Client: Which surface of the target, a Myxococcota octanoyltransferase, does this 94-residue minibinder cover?

Target: MSSSPADRTASLTWHWLGRAGYRRVLADQLAARERVWAGGDGVLLLCEHPPVITLGRSADRANILAPGGVDIVPIERGGDVTYHGPGQLMIYPIVRLSRGVVDFLERVAVAISDAATALGAPGTAWQRDPAGVWADGAKLAACGIHVARGVSVHGFALDVATPREAWARIKPCGLDAPQVSLATLRGMPISVADVAVEVGPRVVTALSARG

Starting binder: MSKREELFQFLVDNAELYFMFNLGGDEVDPDDVENVADMFMDRASDFSDEEVEEIVEELLEELEESGKFSPEQLEIIRRIFERALRRFKERRRR

The predicted pose of the binder on its target:
Amino acid sequence: MSSSPADRTASLTWHWLGRAGYRRVLADQLAARERVWAGGDGVLLLCEHPPVITLGRSADRANILAPGGVDIVPIERGGDVTYHGPGQLMIYPIVRLSRGVVDFLERVAVAISDAATALGAPGTAWQRDPAGVWADGAKLAACGIHVARGVSVHGFALDVATPREAWARIKPCGLDAPQVSLATLRGMPISVADVAVEVGPRVVTALSARG
Amino acid sequence: MSKREELFQFLVDNAELYFMFNLGGDEVDPDDVENVADMFMDRASDFSDEEVEEIVEELLEELEESGKFSPEQLEIIRRIFERALRRFKERRRR
């Protein structure tokens, strides 16, 4: 569905950053948040990270099992430990939330599901509880955000081709749920960059639509 | 649904998901207070202080019944709502 053309003053843009360091992109998110607090336009940052372990505000470091040389980054979101790395598309909408957290996450999640369908992986859907984009009981995309003064940071981690071995580094909360990738659902490989091109415009359209 | 029921359901759904992602420790975070007050300013401006107070009590009961939060977490959430409600009342008087 094409976006409504009626909001010509809306200027949410999306940017594919390629493979970029977690700390650099976190700094980019926080800088974008400062601009939105000051009245500027939102931005959608899309990227893939080198391996990184992130620590939520209530993280138990005992859940870090085999970090190796992987960077460990404390972050603002609630929750415990998680892992990001090659094969995950990170989707970071830095926007003012005008209709609440549920509507915001659902709009992004539906855009992700629509992109997945366009890429040959139909049958995924947003689920509020447990939160995420799911396919037949397996999680395709995890979500987690932090909201400060009405503006979001963080977002979704969409598994495009994440190797199973990547998860051996940590014991995240909710690991009991099975994970699935777009590559698996499609039955064939796809690059994170190609997925970003489908996801970016759809998320911008979804977040620009009036209620 | 009535406007009151719509407000209640909106606040319950959003508070539940918000605190699952944002509640990180044993302290009241000032950012959480302001985020909740903003939610009230955006969605509860047409309701009296007393109506919002009643809705908040019902919301806290619903969060408790959900089973998603410990008693300690519910106490922190209650304190956040209490401070946010005071903040909301102050802001709407200006």
């Amino acid at each position: 569905m094409s976006s409504s053309p009626a909001d010509r003053t809306a200027s949410l843009t999306w940017h594919w950053l390629g493979r970029a360091g977690y700390r650099r992109v976190l700094a980019d998110q926080l800088a974008a948040r400062e601009r939105v607090w000051a009245g500027g336009d939102g931005v959608l940052l899309l990227c893939e990270h080198p391996p990184v372990i992130t620590l939520g505000r209530s993280a138990d470091r005992a859940n870090i099992l085999a970090p190796g040389g992987v960077d460990i980054v404390p972050i603002e979101r609630g929750g415990d430990v998680t892992y990001h790395g090659p094969g995950q598309l990170m989707i970071y909408p830095i926007v003012r939330l005008s209709r609440g957290v549920v509507d915001f996450l659902e709009r992004v999640a539906v855009a992700i599901s629509d992109a997945a369908t366009a890429l040959g992986a139909p049958g995924t859907a947003w689920q509020r509880d447990p939160a995420g984009v799911w396919a037949d009981g397996a999680k395709l995309a995890a979500c987690g955000i932090h909201v400060a003064r009405g503006v979001s940071v963080h977002g979704f981690a969409l598994d495009v081709a994440t190797p199973r071995e990547a998860w051996a580094r940590i014991k995240p909360c909710g690991l009991d749920a099975p994970q699935v990738s777009l590559a698996t659902l499609r039955g064939m490989p796809i690059s994170v960059a190609d997925v970003a091109v489908e996801v970016g415009p759809r998320v911008v359209t979804a977040l620009s639509a009036r209620g | 649904m009535s406007k009151r029921e719509e407000l209640f359901q909106f606040l319950v759904d959003n508070a539940e998901l918000y605190f699952m992602f944002n509640l990180g420790g044993d302290e009241v975070d000032p950012d959480d207070v302001e985020n909740v007050a903003d939610m009230f300013m955006d969605r509860a401006s047409d309701f009296s202080d007393e109506e919002v107070e009643e809705i908040v009590e019902e919301l806290l009961e619903e969060l408790e019944e959900s089973g998603k939060f410990s008693p300690e977490q519910l106490e922190i959430i209650r304190r956040i709502f209490e401070r946010a409600l005071r903040r909301f009342k102050e802001r709407r008087r200006r």

Consultant: It covers the target's helical V101, V102 and L105, the strand from C143 to A148, and nearby loops, mostly with its first helix. All structures and outcomes here are computed predictions, untested by experiment.

Client: Each variant is compared with the parent, the best design so far. What does the binder swap Y18E do?

Consultant: Predicted binding is much weaker. Y18, in helix 1, rests against target V101, and with glutamate the binder has no reliable placement. A charge probably suits this greasy spot poorly.

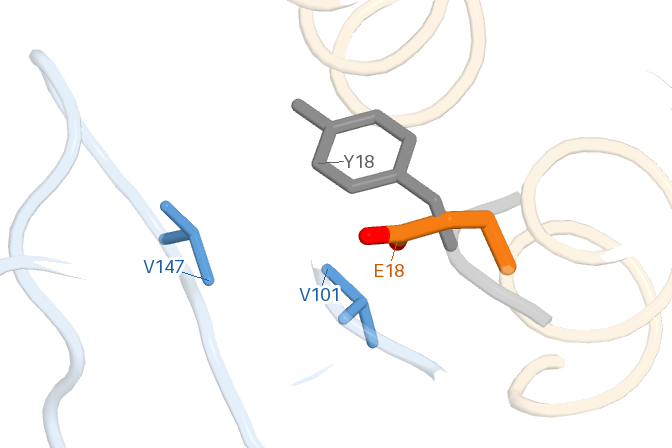
Y18E beside target V101 and V147, with the old side chain gray, the new one orange and target residues blue. In every panel, a dashed line is a polar contact in that particular model; the text follows the consensus of the predictions, so the two can differ.

Client: And N14V, in the same helix?

Consultant: It underperforms in silico. N14 hydrogen-bonds to the backbone of target V101 and V102 and leans on V102. Valine's side chain cannot form those bonds, which may be why the binding mode becomes uncertain.

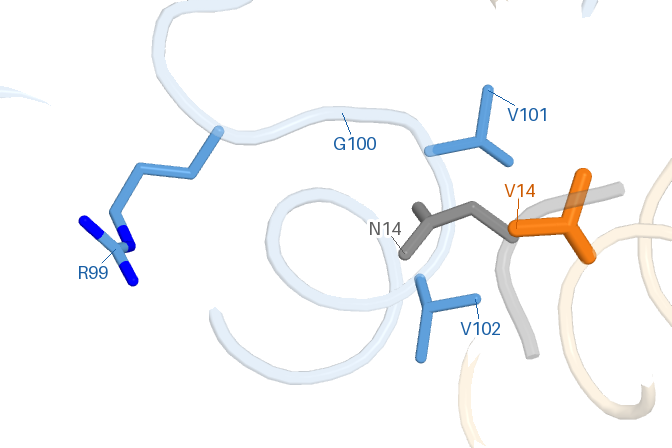
N14V with target R99, G100, V101 and V102.

Client: What about E16D/F21Y?

Consultant: This is a poorer predicted binder. In helix 1, D16 keeps the salt bridge to target R128 but sits near the like-charged target D129. Y21 keeps phenylalanine's contacts with target G78, L105 and C143 to I145, adding a hydrogen bond to the C143 backbone, while binder N22 stops packing against target H146. Neither swap can be blamed alone.

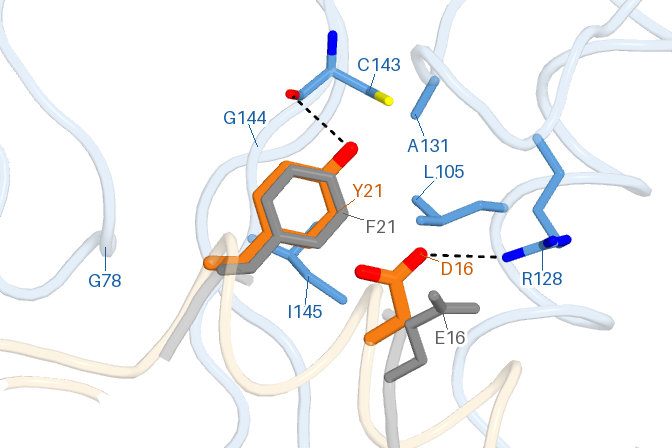
E16D/F21Y with target residues including L105, R128 and C143.

Client: What happens with E16T?

Consultant: Predicted binding is about unchanged, so the parent stays. Threonine gives up the salt bridge to target R128, while binder L17 gains contact with that arginine. The bridge appears dispensable.

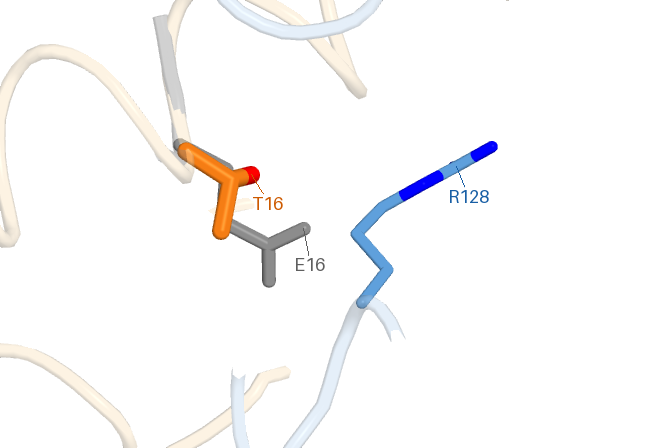
E16T beside target R128.

Client: How does N14S/D29G fare?

Consultant: It underperforms badly in silico, with no dependable pose. Serine may be too short to reproduce asparagine's hydrogen bonds. Binder D29 only grazes target R57, but glycine could loosen its loop, so the effects cannot be separated.

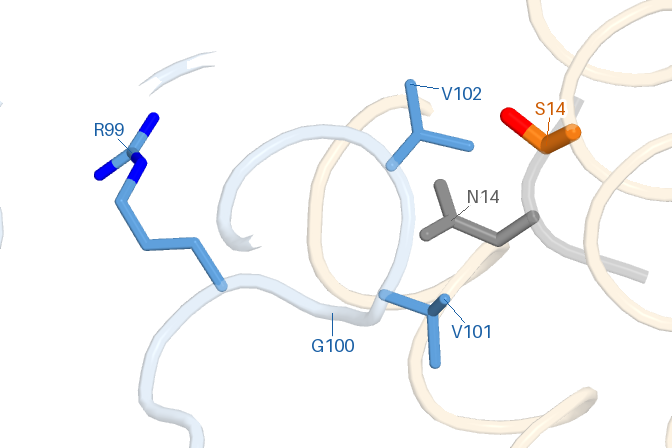
N14S with target R99 through V102.

Client: And F10W?

Consultant: It is a far better predicted binder and becomes the parent. F10, in helix 1, hardly reaches target R99, whereas tryptophan lies against target G100. Glycine leaves the backbone exposed, plausibly offering a broad ring somewhere to rest. Binder L17 also picks up target R128.

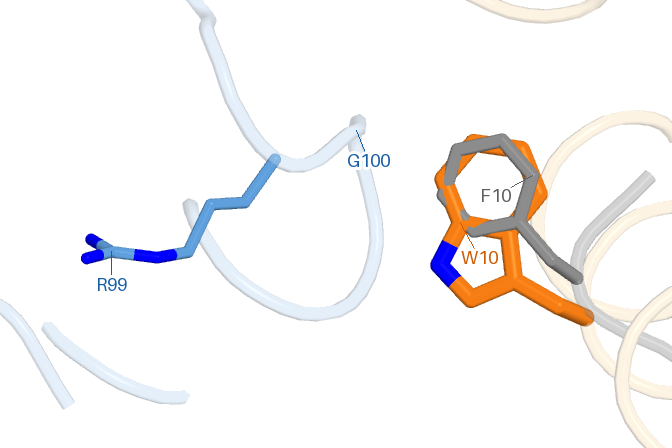
F10W beside target R99 and G100.

Client: With W10 in place, what does L17Y do?

Consultant: The modelled interface deteriorates sharply. L17, in helix 1, nestles among target V101, V102, L105 and R128. Tyrosine reaches target W126 and hydrogen-bonds to the R128 backbone, and binder N35 gains target A148, but position 17 loses V101. The hydrophobic patch seems to fit leucine better than a long, polar-tipped ring.

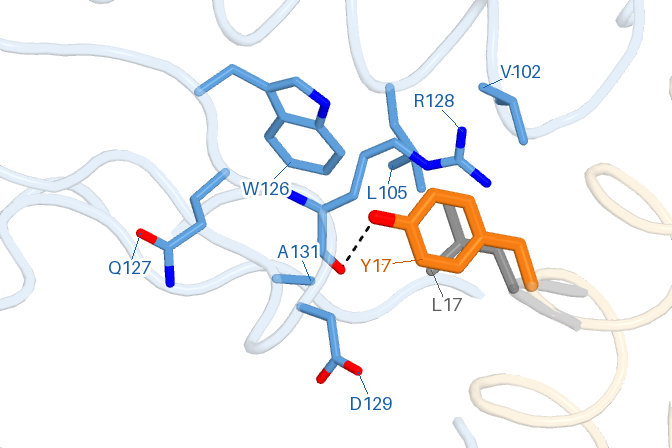
L17Y with target residues including V102, L105, W126 and R128.

Client: What about N14A?

Consultant: Predicted binding is far weaker. The parent's N14 touches target G100 and V102 and bonds to the V101 and V102 backbone. Alanine removes the amide responsible for those bonds, and no trustworthy pose emerges.

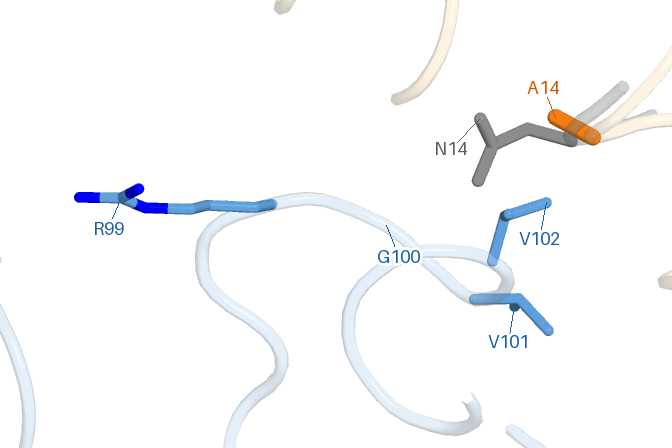
N14A with target R99 through V102.

Client: And D13V?

Consultant: It is expected to hurt considerably. D13, in helix 1, forms a salt bridge with target R128. Valine still touches R128 and adds target V102, but the charge pairing goes, as does binder L17's contact with R128. Extra hydrophobic contact apparently cannot replace this acid.

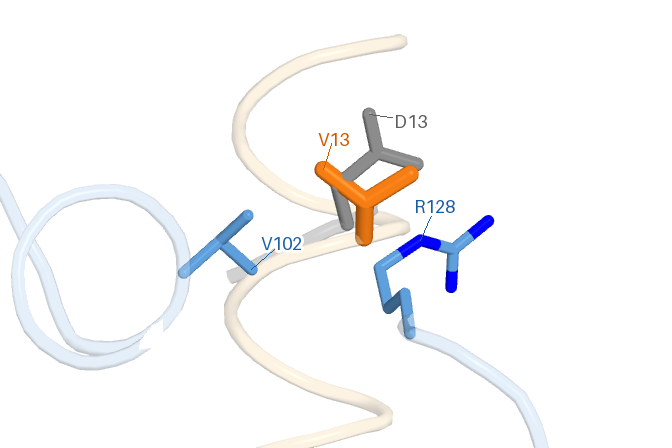
D13V beside target V102 and R128.

Client: What does K68W do?

Consultant: It performs about the same in silico and is not kept. This binder loop position trades a salt bridge with target D129 for packing against it, suggesting that the charge is not essential.

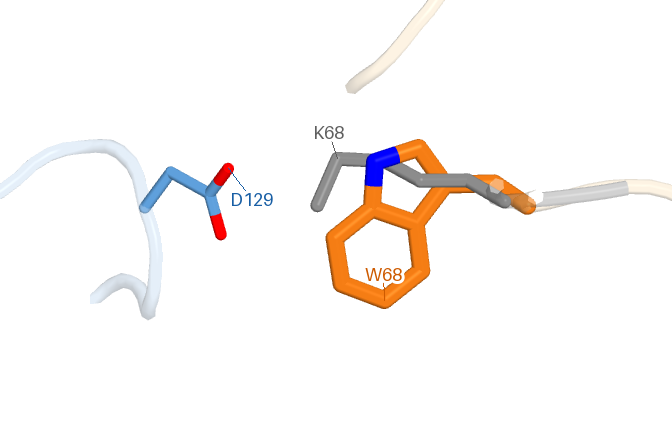
K68W beside target D129.

Client: How about N14M?

Consultant: It is a much poorer predicted binder, and its placement is uncertain. Methionine offers bulk but cannot reproduce the amide's bonds to the backbone of target V101 and V102. Losing that polar fit could explain every replacement seen here.

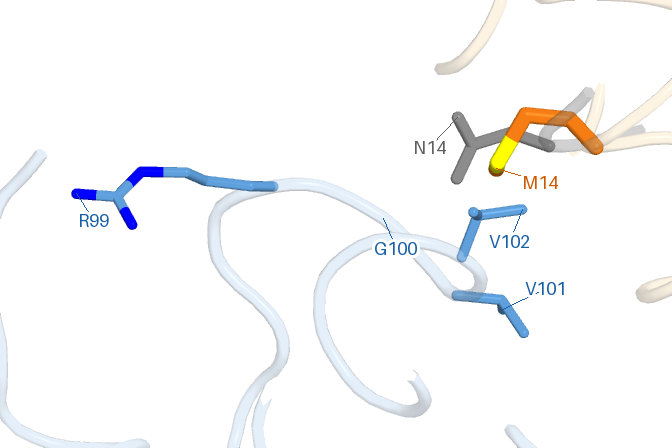
N14M with target R99 through V102.

Client: And M20E/N22F, both in helix 1?

Consultant: The modelled interface deteriorates greatly. M20 only brushes target G79, while glutamate brings a like charge near target D129. F22 settles against target V101 and I145, giving up asparagine's packing against H146 and V147 and its bond to the V147 backbone. Binder F21 loses target G144 and I145, and binder N35 loses target G150. New contacts, including binder D31 with target H146 and binder D32 with target R57, evidently do not compensate. Either swap could be responsible.

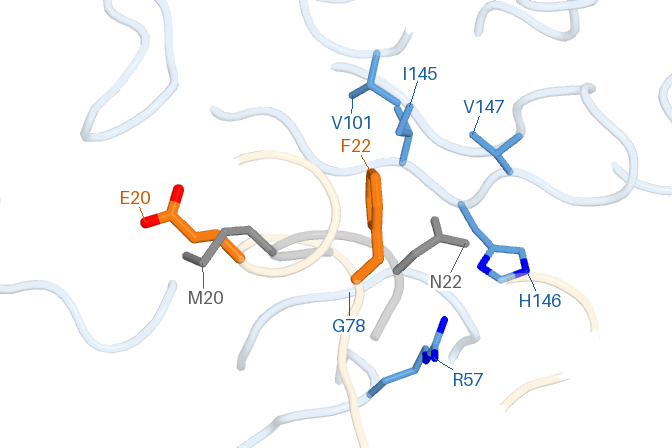
M20E/N22F with target residues including V101, I145, H146 and V147.

Client: What comes of R43Q/S70T?

Consultant: It outperforms the parent in silico, and both swaps are carried forward. Neither position 43 in helix 2 nor position 70 in a loop steadily touches the target, before or after, and binder L17 loses target R128. The contacts do not explain the gain.

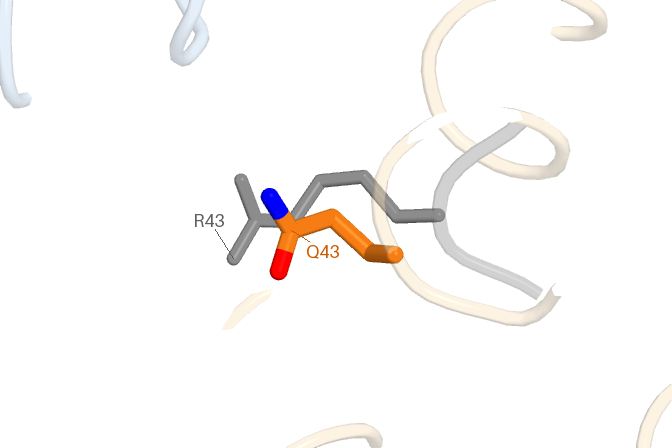
R43Q, with no target residue near enough to draw.

Client: What about N35D, in helix 2?

Consultant: Predicted binding is stronger, making this the parent. N35 hydrogen-bonds to the backbone of target V147 and G150; aspartate bonds to that of R149 and G150 and lies against R149. A carboxylate may suit backbone NH groups beside a positive residue. Binder L17 also regains target R128, while binder N22 loses its packing against target H146.

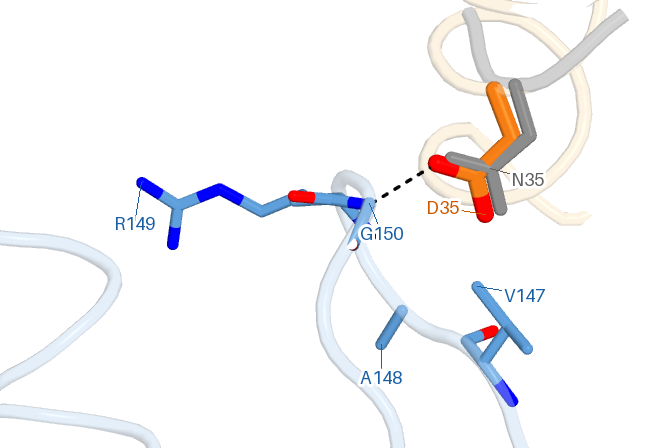
N35D with target V147, A148, R149 and G150.

Client: And N22V/G25Y?

Consultant: The pair is expected to hurt a great deal. Valine loses the hydrogen bond to the target V147 backbone and only skims that strand. In the binder loop, G25 scarcely meets target R57, whereas tyrosine contacts it and hydrogen-bonds to target H146. Meanwhile binder W10 loses target G100 and binder L17 loses target L105, so helix 1 may sit less well, through either swap or both.

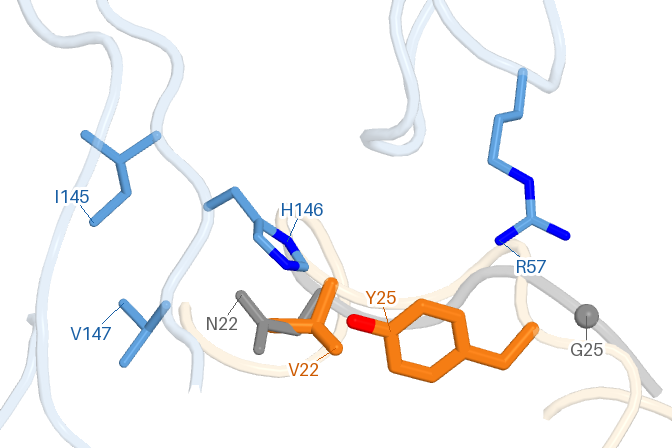
N22V/G25Y with target R57, I145, H146 and V147.

Client: How does M39L fare?

Consultant: Predicted binding is essentially level, and the parent stays. This helix 2 side chain shifts from target G100 to L97, apparently an even exchange of packing.

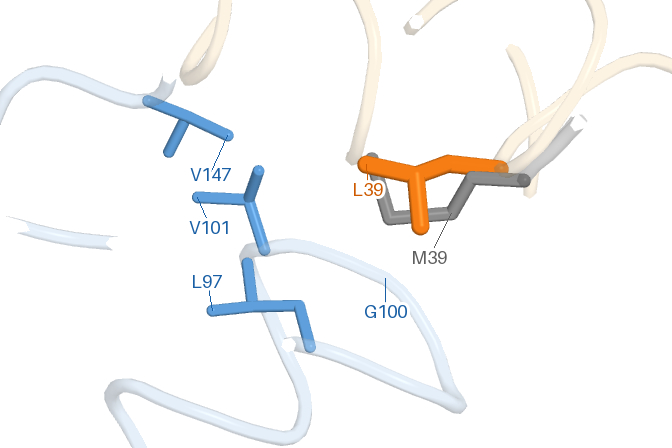
M39L with target L97, G100, V101 and V147.

Client: Which design is best overall?

Consultant: F10W/N35D/R43Q/S70T, a far better predicted binder than the start, with a confidently modelled interface.

Its sequence: MSKREELFQWLVDNAELYFMFNLGGDEVDPDDVEDVADMFMDQASDFSDEEVEEIVEELLEELEESGKFTPEQLEIIRRIFERALRRFKERRRR

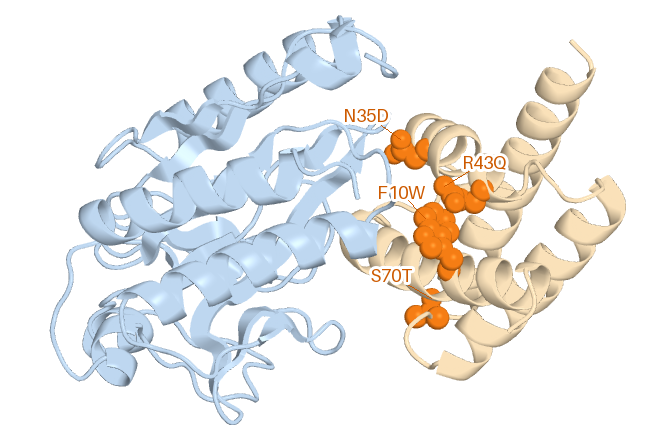
The whole final complex, with the target pale blue, the binder pale orange and side chains that differ from the start as orange spheres.

Client: So what does this target want from a binder?

Consultant: The predictions favor a helix with a fitted hydrophobic face: tryptophan at 10 over target G100, leucine at 17 against target V101, V102 and L105, and tyrosine at 18 on target V101. Binder F21 covers the target strand, though no variant isolates its contribution.

They also favor specific polar partners: asparagine at 14 for the target's V101 and V102 backbone, aspartate at 13 for target R128, and aspartate at 35 for the target's R149 and G150 backbone. Asparagine at 22 probably belongs with them, though it changes only in paired swaps. Binder positions 16, 39 and 68 look more tolerant.

The predictions argue against replacing binder N14, putting an acid at 18 or tyrosine at 17, and trading the salt bridge at 13 for hydrophobic contact.